# Mutations in a minibinder against a Vibrio DUF927 domain-containing protein

The target is a DUF927 domain-containing protein from Vibrio.

Target sequence: MNQPKNSRKNAEAETETSKTTSVDNPFSTILKTGEAPKLGSKSQGTVLYEIAQNSEDNQLYFRIAGQSGGAGLHSKHWVPLNELFQLIESQGDNPWKSQVYKSLYPSGSANNQGFCASIVRDLGLAQKSKSSIYLHVLGDEYQKLKAELLALADKKTK

Starting binder sequence: SFEDDLRAEALRLYRYLRNEKGYDPTVRQEHVYDLAVERLGDEKRANAMVAQVMDAFMAEQAAAQ

Here is the predicted structure of the unmutated complex.
Amino acid sequence: MNQPKNSRKNAEAETETSKTTSVDNPFSTILKTGEAPKLGSKSQGTVLYEIAQNSEDNQLYFRIAGQSGGAGLHSKHWVPLNELFQLIESQGDNPWKSQVYKSLYPSGSANNQGFCASIVRDLGLAQKSKSSIYLHVLGDEYQKLKAELLALADKKTK
Amino acid sequence: SFEDDLRAEALRLYRYLRNEKGYDPTVRQEHVYDLAVERLGDEKRANAMVAQVMDAFMAEQAAAQ
């Protein structure tokens, strides 16, 4: 007689053993999505991005999720948010170019830094300098917006 | 004119970067700005030239399809 079973402990253990042979996505918990305007002159379209909490380390990550208005390649790599914060803070009072963001990506397209720059502007962590859209300065509300992003990981402590 | 020659140089730079480095002009324009500000010595004129170069490049890309 087939047991419709309530031996769920055993079935779940074997189901979980079967699921363990499948790759679980540690970035499946998406906490924020966004659509950043591209920062280039005459550029149309947007950069799609996601912020996730990694289920294995509970840290926050972001990635370039897509784009419209262009055809250039970009990485799908999940970048730790804390690496982004450290990079921005390391610039001190100096304006910086998008090329600094290249270090967040282990390899990939020459365009990652430009996509990343658009995302960082949309998050408000950086803003354009007074002289040029191609130079970045610290966002006016950087500490507030950094704290709000970090608070995404603390949802259950509310 | 000087500006016409610079604009042509900037377009040649972008063709090289796109073809050899895979640059996407919608997110990678800073090299044209850097060239323009270096040669014109004026950020306002450089911004205007970047806009002109991007318009010309996009029109060239569209015509090639």

All structures and effects on binding described here are computed predictions, not laboratory measurements.

## Lys44 to Glu

Mutating Lys44 to Glu in the binder's third helix increases predicted affinity. The lysine has no stable partner, whereas the glutamate rests against target Ser131. Elsewhere, binder Asp24 gains a salt bridge to target Lys38 and loses hydrogen bonds to target Gln67 and Ala71, so the benefit may not be purely local. This variant becomes the baseline.

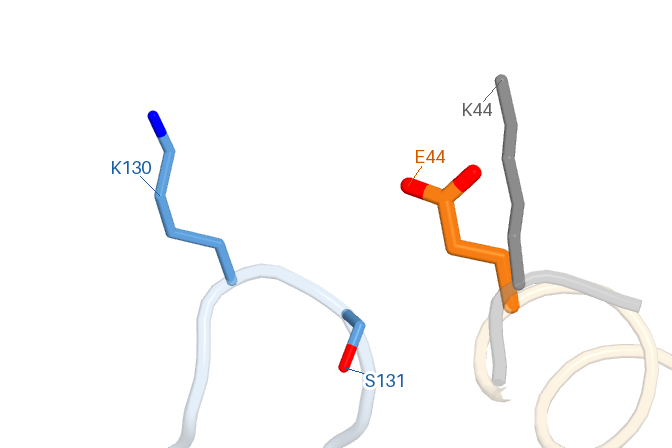
Lys44 to Glu, with the old binder laid onto the new pose: old side chain gray, new one orange, and target Lys130 and Ser131 blue. Dashes in these pictures mark polar contacts in a single prediction; only those that persist from model to model count as bonds in the text.

## Asn47 to Thr

With Asn47 to Thr, also in helix 3, predicted affinity falls sharply. Asn47 lies against target Ser132 and Tyr134, hydrogen bonding to Ser132 and the Ile133 backbone. The variant cannot be placed reliably, perhaps because the shorter, branched threonine cannot reproduce the amide's bonds. Asn47 stays.

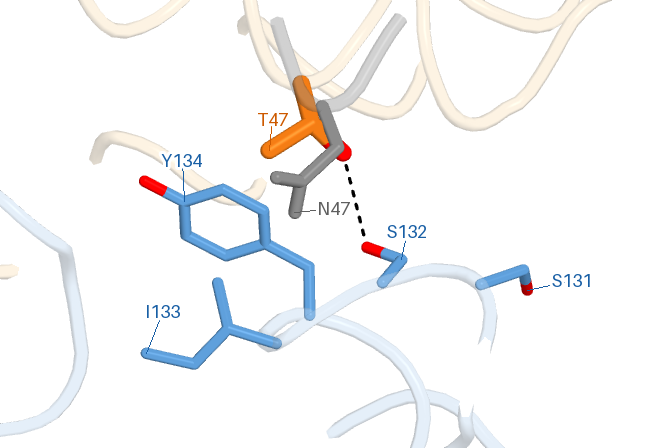
Asn47 to Thr beside target Ser131, Ser132, Ile133 and Tyr134.

## Tyr33 to Phe

Tyr33 to Phe, in helix 2, scores far below the baseline and is dropped. The ring still meets target Ser132, Tyr134 and Leu135, but the hydrogen bond to Ser132 goes with the hydroxyl. The binder also shifts, and its Asp24 loses contact with target Asn111 and Phe115. That wider rearrangement may matter more than the hydroxyl itself.

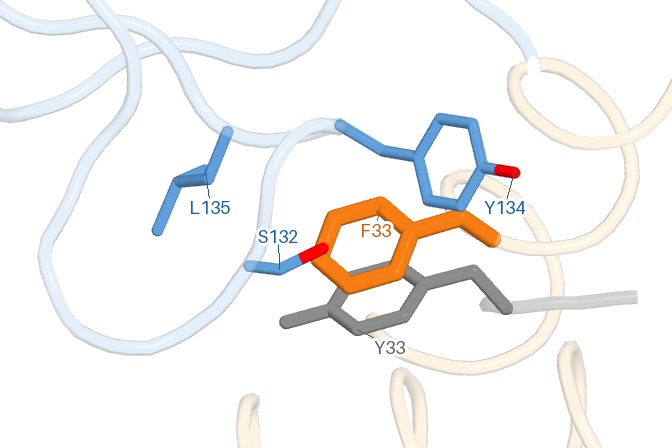
Tyr33 to Phe with target Ser132, Tyr134 and Leu135.

## Met54 to Leu

Changing Met54 to Leu in helix 3 greatly decreases predicted affinity. Methionine only grazes target Ser41, yet the leucine variant has no dependable docking position. So light a contact does not explain the loss. Met54 is retained.

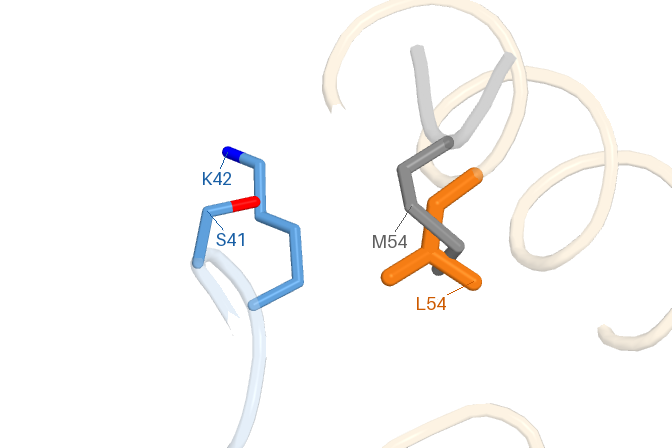
Met54 to Leu near target Ser41 and Lys42.

## Asp34 to Glu

The helix 2 mutation Asp34 to Glu scores far below the baseline. Aspartate forms a salt bridge with target Lys97 and a hydrogen bond with target Gln99. Glutamate keeps the charge but leaves the binder's placement uncertain, suggesting that its extra methylene spoils the geometry. Asp34 stays.

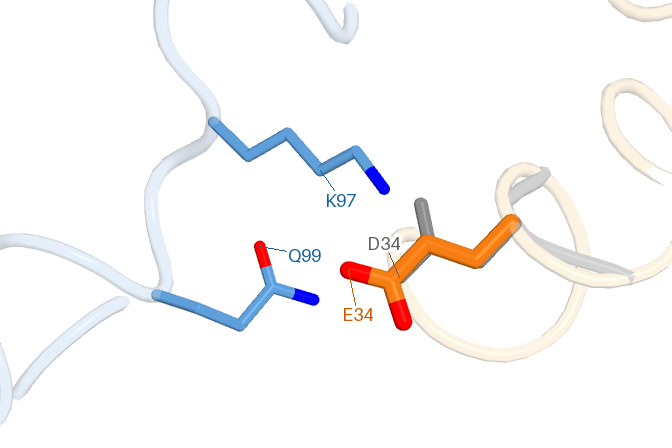
Asp34 to Glu, overlaid on the earlier pose, with target Lys97 and Gln99.

## Tyr33 to Phe and Glu44 to Asp

When Tyr33 to Phe is paired with Glu44 to Asp, predicted affinity falls steeply. No reliable complex emerges. The pair removes the hydroxyl that bonds to target Ser132 and shortens the side chain touching target Ser131. Phe33 alone already does badly on this baseline, so the effect of Asp44 is unclear. Neither is kept.

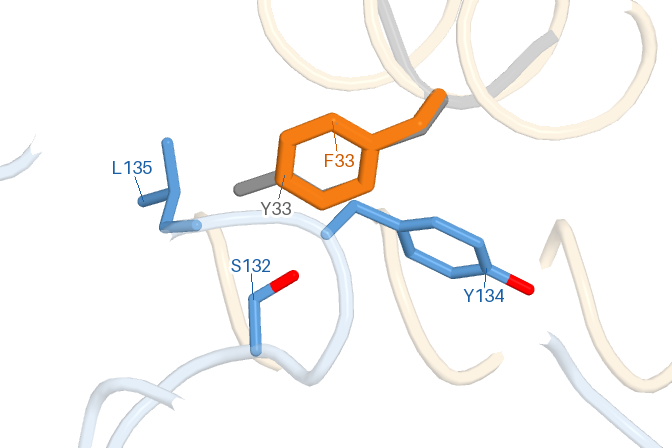
Tyr33 to Phe, overlaid on the earlier pose, with target Ser132, Tyr134 and Leu135.

## Val27 to Ile and Glu44 to Arg

Together, Val27 to Ile in helix 2 and Glu44 to Arg leave predicted affinity about level. The larger isoleucine touches target Ala110 and Gln113, where valine touches Asn111. Arginine keeps the contact with target Ser131 and hydrogen bonds to the Lys130 backbone. This hints that position 44 need not be acidic, although the mutations could offset each other. The baseline is unchanged.

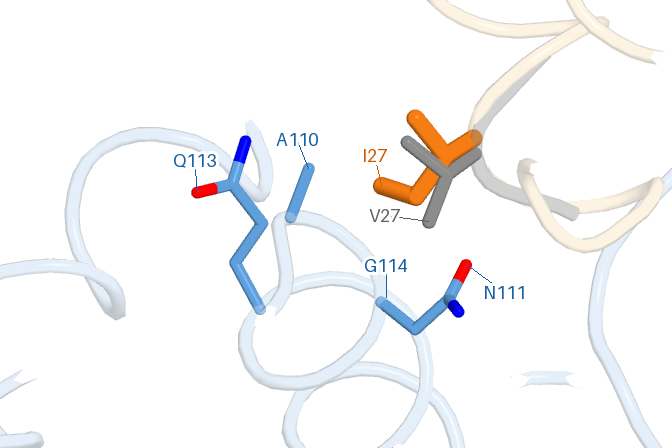
Val27 to Ile among target Ala110, Asn111, Gln113 and Gly114.

## Pro25 to Ser and Tyr33 to Phe

When Pro25 to Ser is paired with Tyr33 to Phe, predicted affinity rises. Near the start of helix 2, proline has no lasting target contact and serine merely brushes target Ser43. Phe33 sits against target Ser132, Tyr134 and Leu135 without tyrosine's hydrogen bond, while binder Asp24 and Met54 gain packing against target Lys38 and Ser41, respectively.

Only Ser25 separates this variant from Tyr33 to Phe alone, so it makes the difference when Phe33 is present. Replacing the rigid proline may let the helix settle differently, though Ser25 is not tested by itself. Both mutations join Glu44 in the baseline.

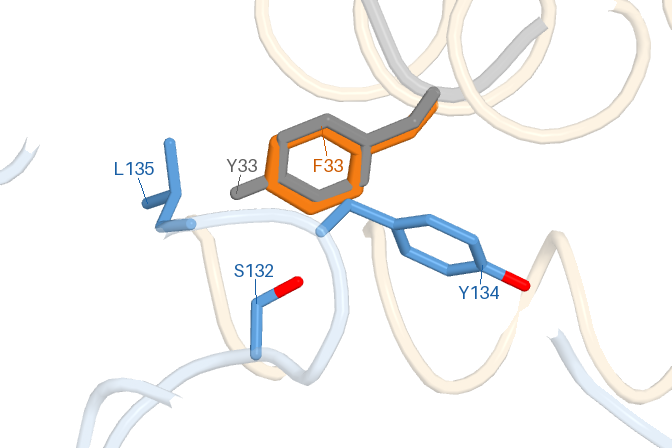
Tyr33 to Phe beside target Ser132, Tyr134 and Leu135.

## Gln29 to Tyr

Gln29 to Tyr, in helix 2, brings a large decrease in predicted affinity. Glutamine fits against target Gly40 and Tyr134 and hydrogen bonds to Ser43, Tyr134 and the Ser41 backbone, linking separate target loops. The variant finds no convincing placement, plausibly because tyrosine is too bulky for that space. Gln29 stays.

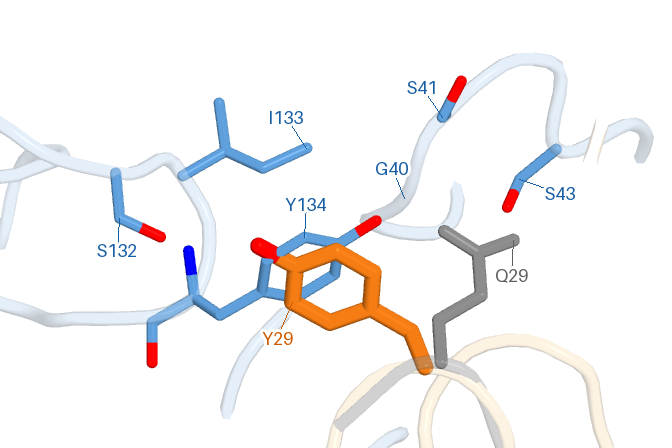
Gln29 to Tyr, overlaid on the earlier pose, with target Gly40, Ser41, Ser43 and Tyr134.

## Gln29 to His and Glu30 to His

A variant carrying Gln29 to His and Glu30 to His in helix 2 scores far below the baseline and is discarded. Its position on the target is unresolved. It replaces both the amide that links the target loops and the carboxylate that hydrogen bonds to target Ser98, and this result alone cannot separate their effects.

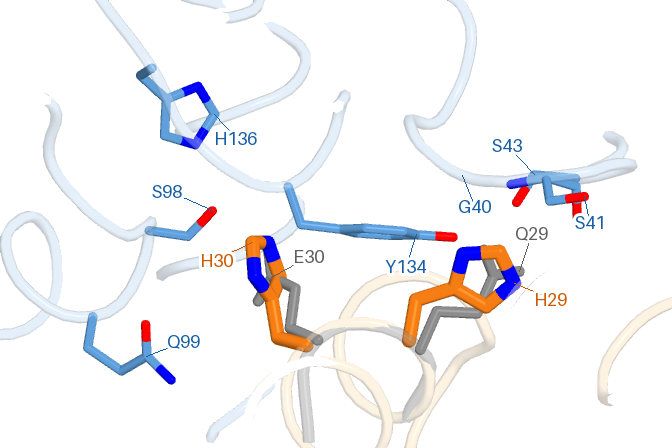
Gln29 to His and Glu30 to His, overlaid on the earlier pose, with target Gly40, Ser41, Ser43, Ser98 and Tyr134.

## Phe33 to Tyr and Glu43 to Pro

With Phe33 to Tyr and the helix 3 mutation Glu43 to Pro, predicted affinity decreases. Tyrosine regains the hydrogen bond to target Ser132 but loses contact with Leu135. Glu43 bonds to target Ser131 and also meets Leu135, whereas proline only skims Ser131 and Ser132. Either mutation could be responsible, and neither is carried forward.

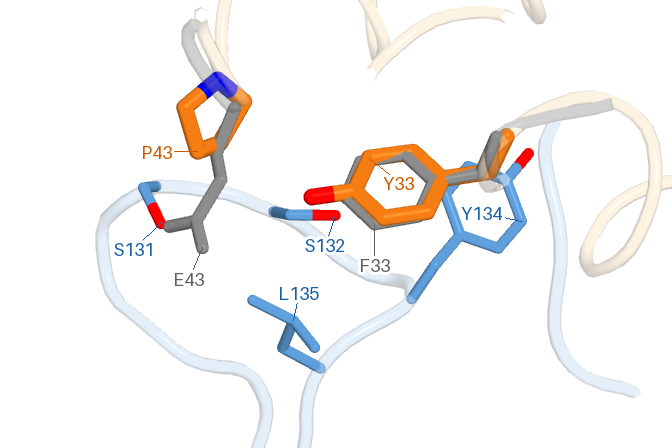
Phe33 to Tyr and Glu43 to Pro with target Ser131, Ser132, Tyr134 and Leu135.

## Gln29 to His

On its own, Gln29 to His scores about the same as the baseline. Histidine still fits against target Gly40 and Tyr134 but lacks glutamine's hydrogen bonds, so fit may count for more than those bonds. The result also points to Glu30 to His as the damaging mutation in the double histidine variant, at least alongside His29. The baseline keeps Gln29.

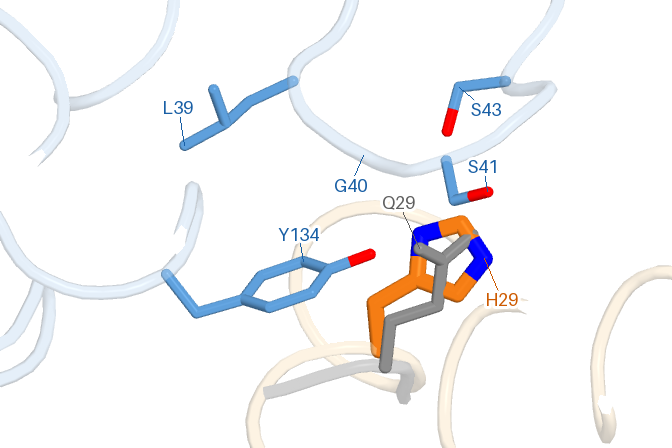
Gln29 to His with target Leu39, Gly40, Ser41, Ser43 and Tyr134.

## Ala51 to Glu

Mutating Ala51 to Glu in helix 3 leaves predicted affinity essentially unchanged. Both residues make only glancing contact with target Ser41, and the added carboxylate finds no partner, as might be expected at the rim of an interface. Ala51 remains.

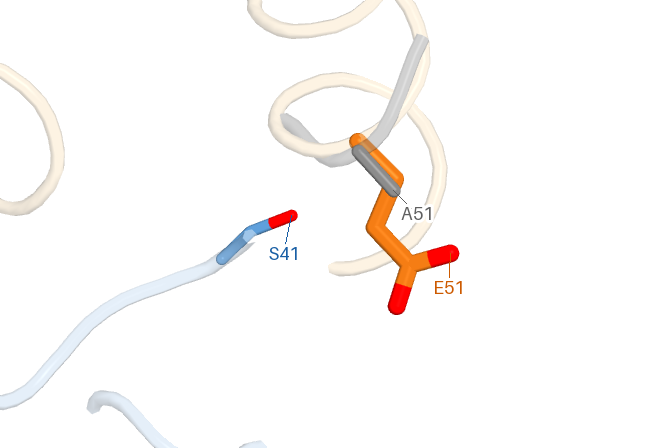
Ala51 to Glu near target Ser41.

## Tyr23 to Arg

Tyr23 to Arg, in the loop before helix 2, scores below the baseline. Either residue contacts target Ala110, while binder Met54 switches from target Ser41 to Lys42. An aromatic ring may suit the nonpolar alanine better than a flexible, charged chain, but the contacts give no clear cause. Tyr23 stays.

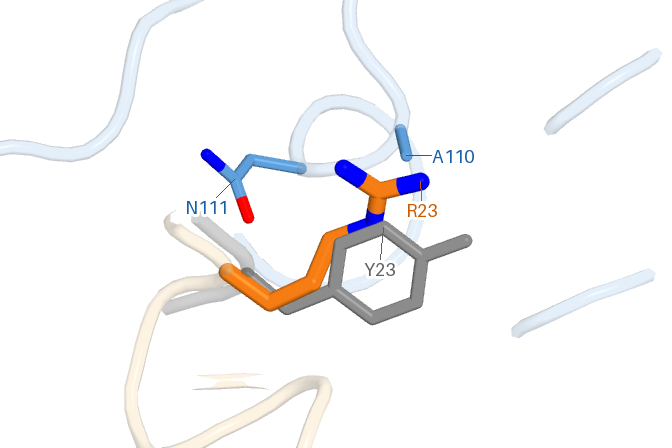
Tyr23 to Arg beside target Ala110 and Asn111.

## Asp24 to Pro and Glu44 to Asp

Combining the loop mutation Asp24 to Pro with Glu44 to Asp makes predicted affinity fall sharply. No trustworthy bound arrangement is found. Asp24 forms a salt bridge with target Lys38, touches Phe115 and hydrogen bonds through its backbone to Asn111. Proline has neither the charge nor a backbone NH, but the shorter Asp44 may also lose contact with target Ser131, so the cause is not isolated. Both are dropped.

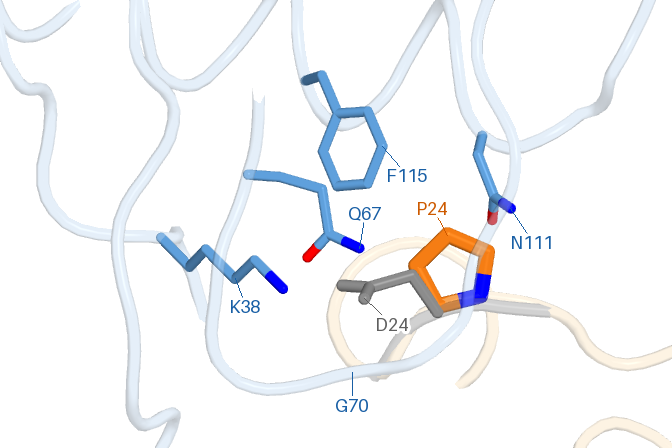
Asp24 to Pro, overlaid on the earlier pose, with target Lys38, Gln67, Gly70, Asn111 and Phe115.

## Phe33 to Asn

After Phe33 to Asn, predicted affinity decreases greatly. The binder no longer docks convincingly, probably because a small polar amide cannot cover target Ser132, Tyr134 and Leu135 as a ring does. Phe33 is retained.

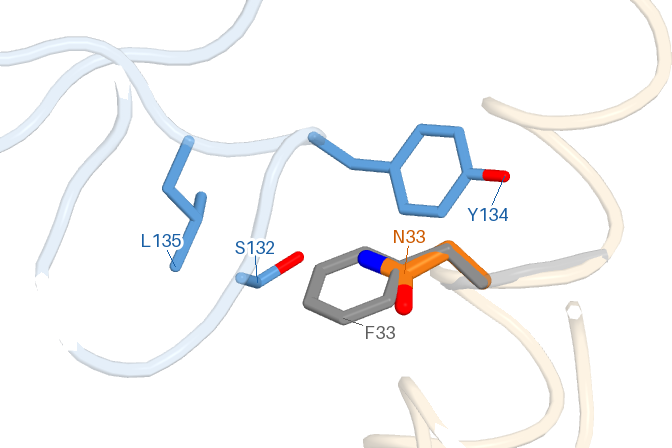
Phe33 to Asn, overlaid on the earlier pose, with target Ser132, Tyr134 and Leu135.

## Met54 to Pro

The Met54 to Pro variant scores below the baseline and is not kept. Contact at this position moves from target Ser41 to Lys42, which binder Asp55 now also leans against. Proline may distort helix 3, but helix-friendly leucine fares badly on an earlier baseline, so methionine's long, flexible shape may matter too.

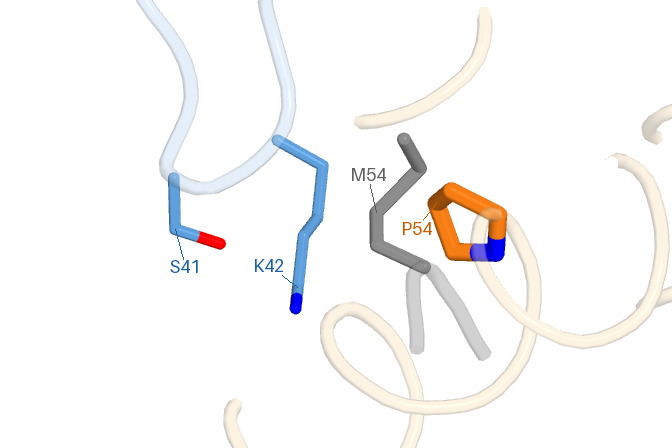
Met54 to Pro near target Ser41 and Lys42.

## Final design: Pro25 to Ser, Tyr33 to Phe and Lys44 to Glu

The best design carries these three mutations. It scores far above the starting binder, and its interface is predicted with confidence.

Final binder sequence: SFEDDLRAEALRLYRYLRNEKGYDSTVRQEHVFDLAVERLGDEERANAMVAQVMDAFMAEQAAAQ

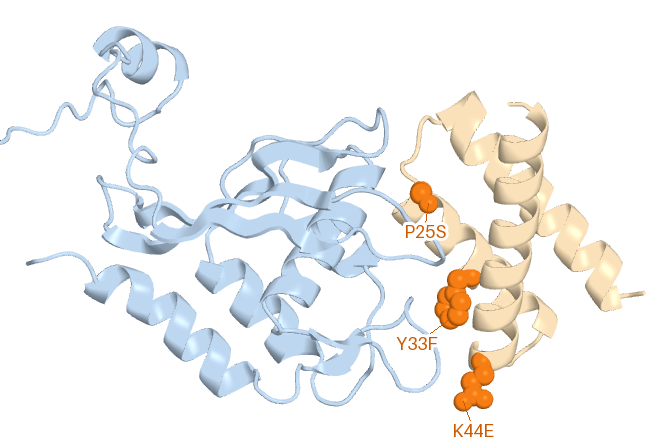
The final complex, with the target pale blue, the binder pale orange and side chains that differ from the start as orange spheres.

The predictions favor a binder that covers the target loop from Ser131 to Leu135. This calls for an aromatic ring at binder position 33, the hydrogen-bonding amide of Asn47, and a side chain at 44, such as glutamate, that reaches target Ser131. Binder Glu43 and Val50 also contact this loop. Phenylalanine at 33 is favored only together with Ser25.

Elsewhere, the favored binder presents acids: Asp24 to target Lys38, Asp34 to target Lys97 and Gln99, and Glu30 to target Ser98. Glutamine or histidine suits binder position 29, Tyr23 and Met54 are best retained, and position 51 tolerates glutamate.

In the binder, the predictions disfavor a bulky tyrosine at 29, a small polar residue at 33, and every variant that introduces proline, although only Pro54 is tested alone. Even seemingly conservative mutations, namely Asp34 to Glu, Asn47 to Thr and Met54 to Leu, carry large predicted costs.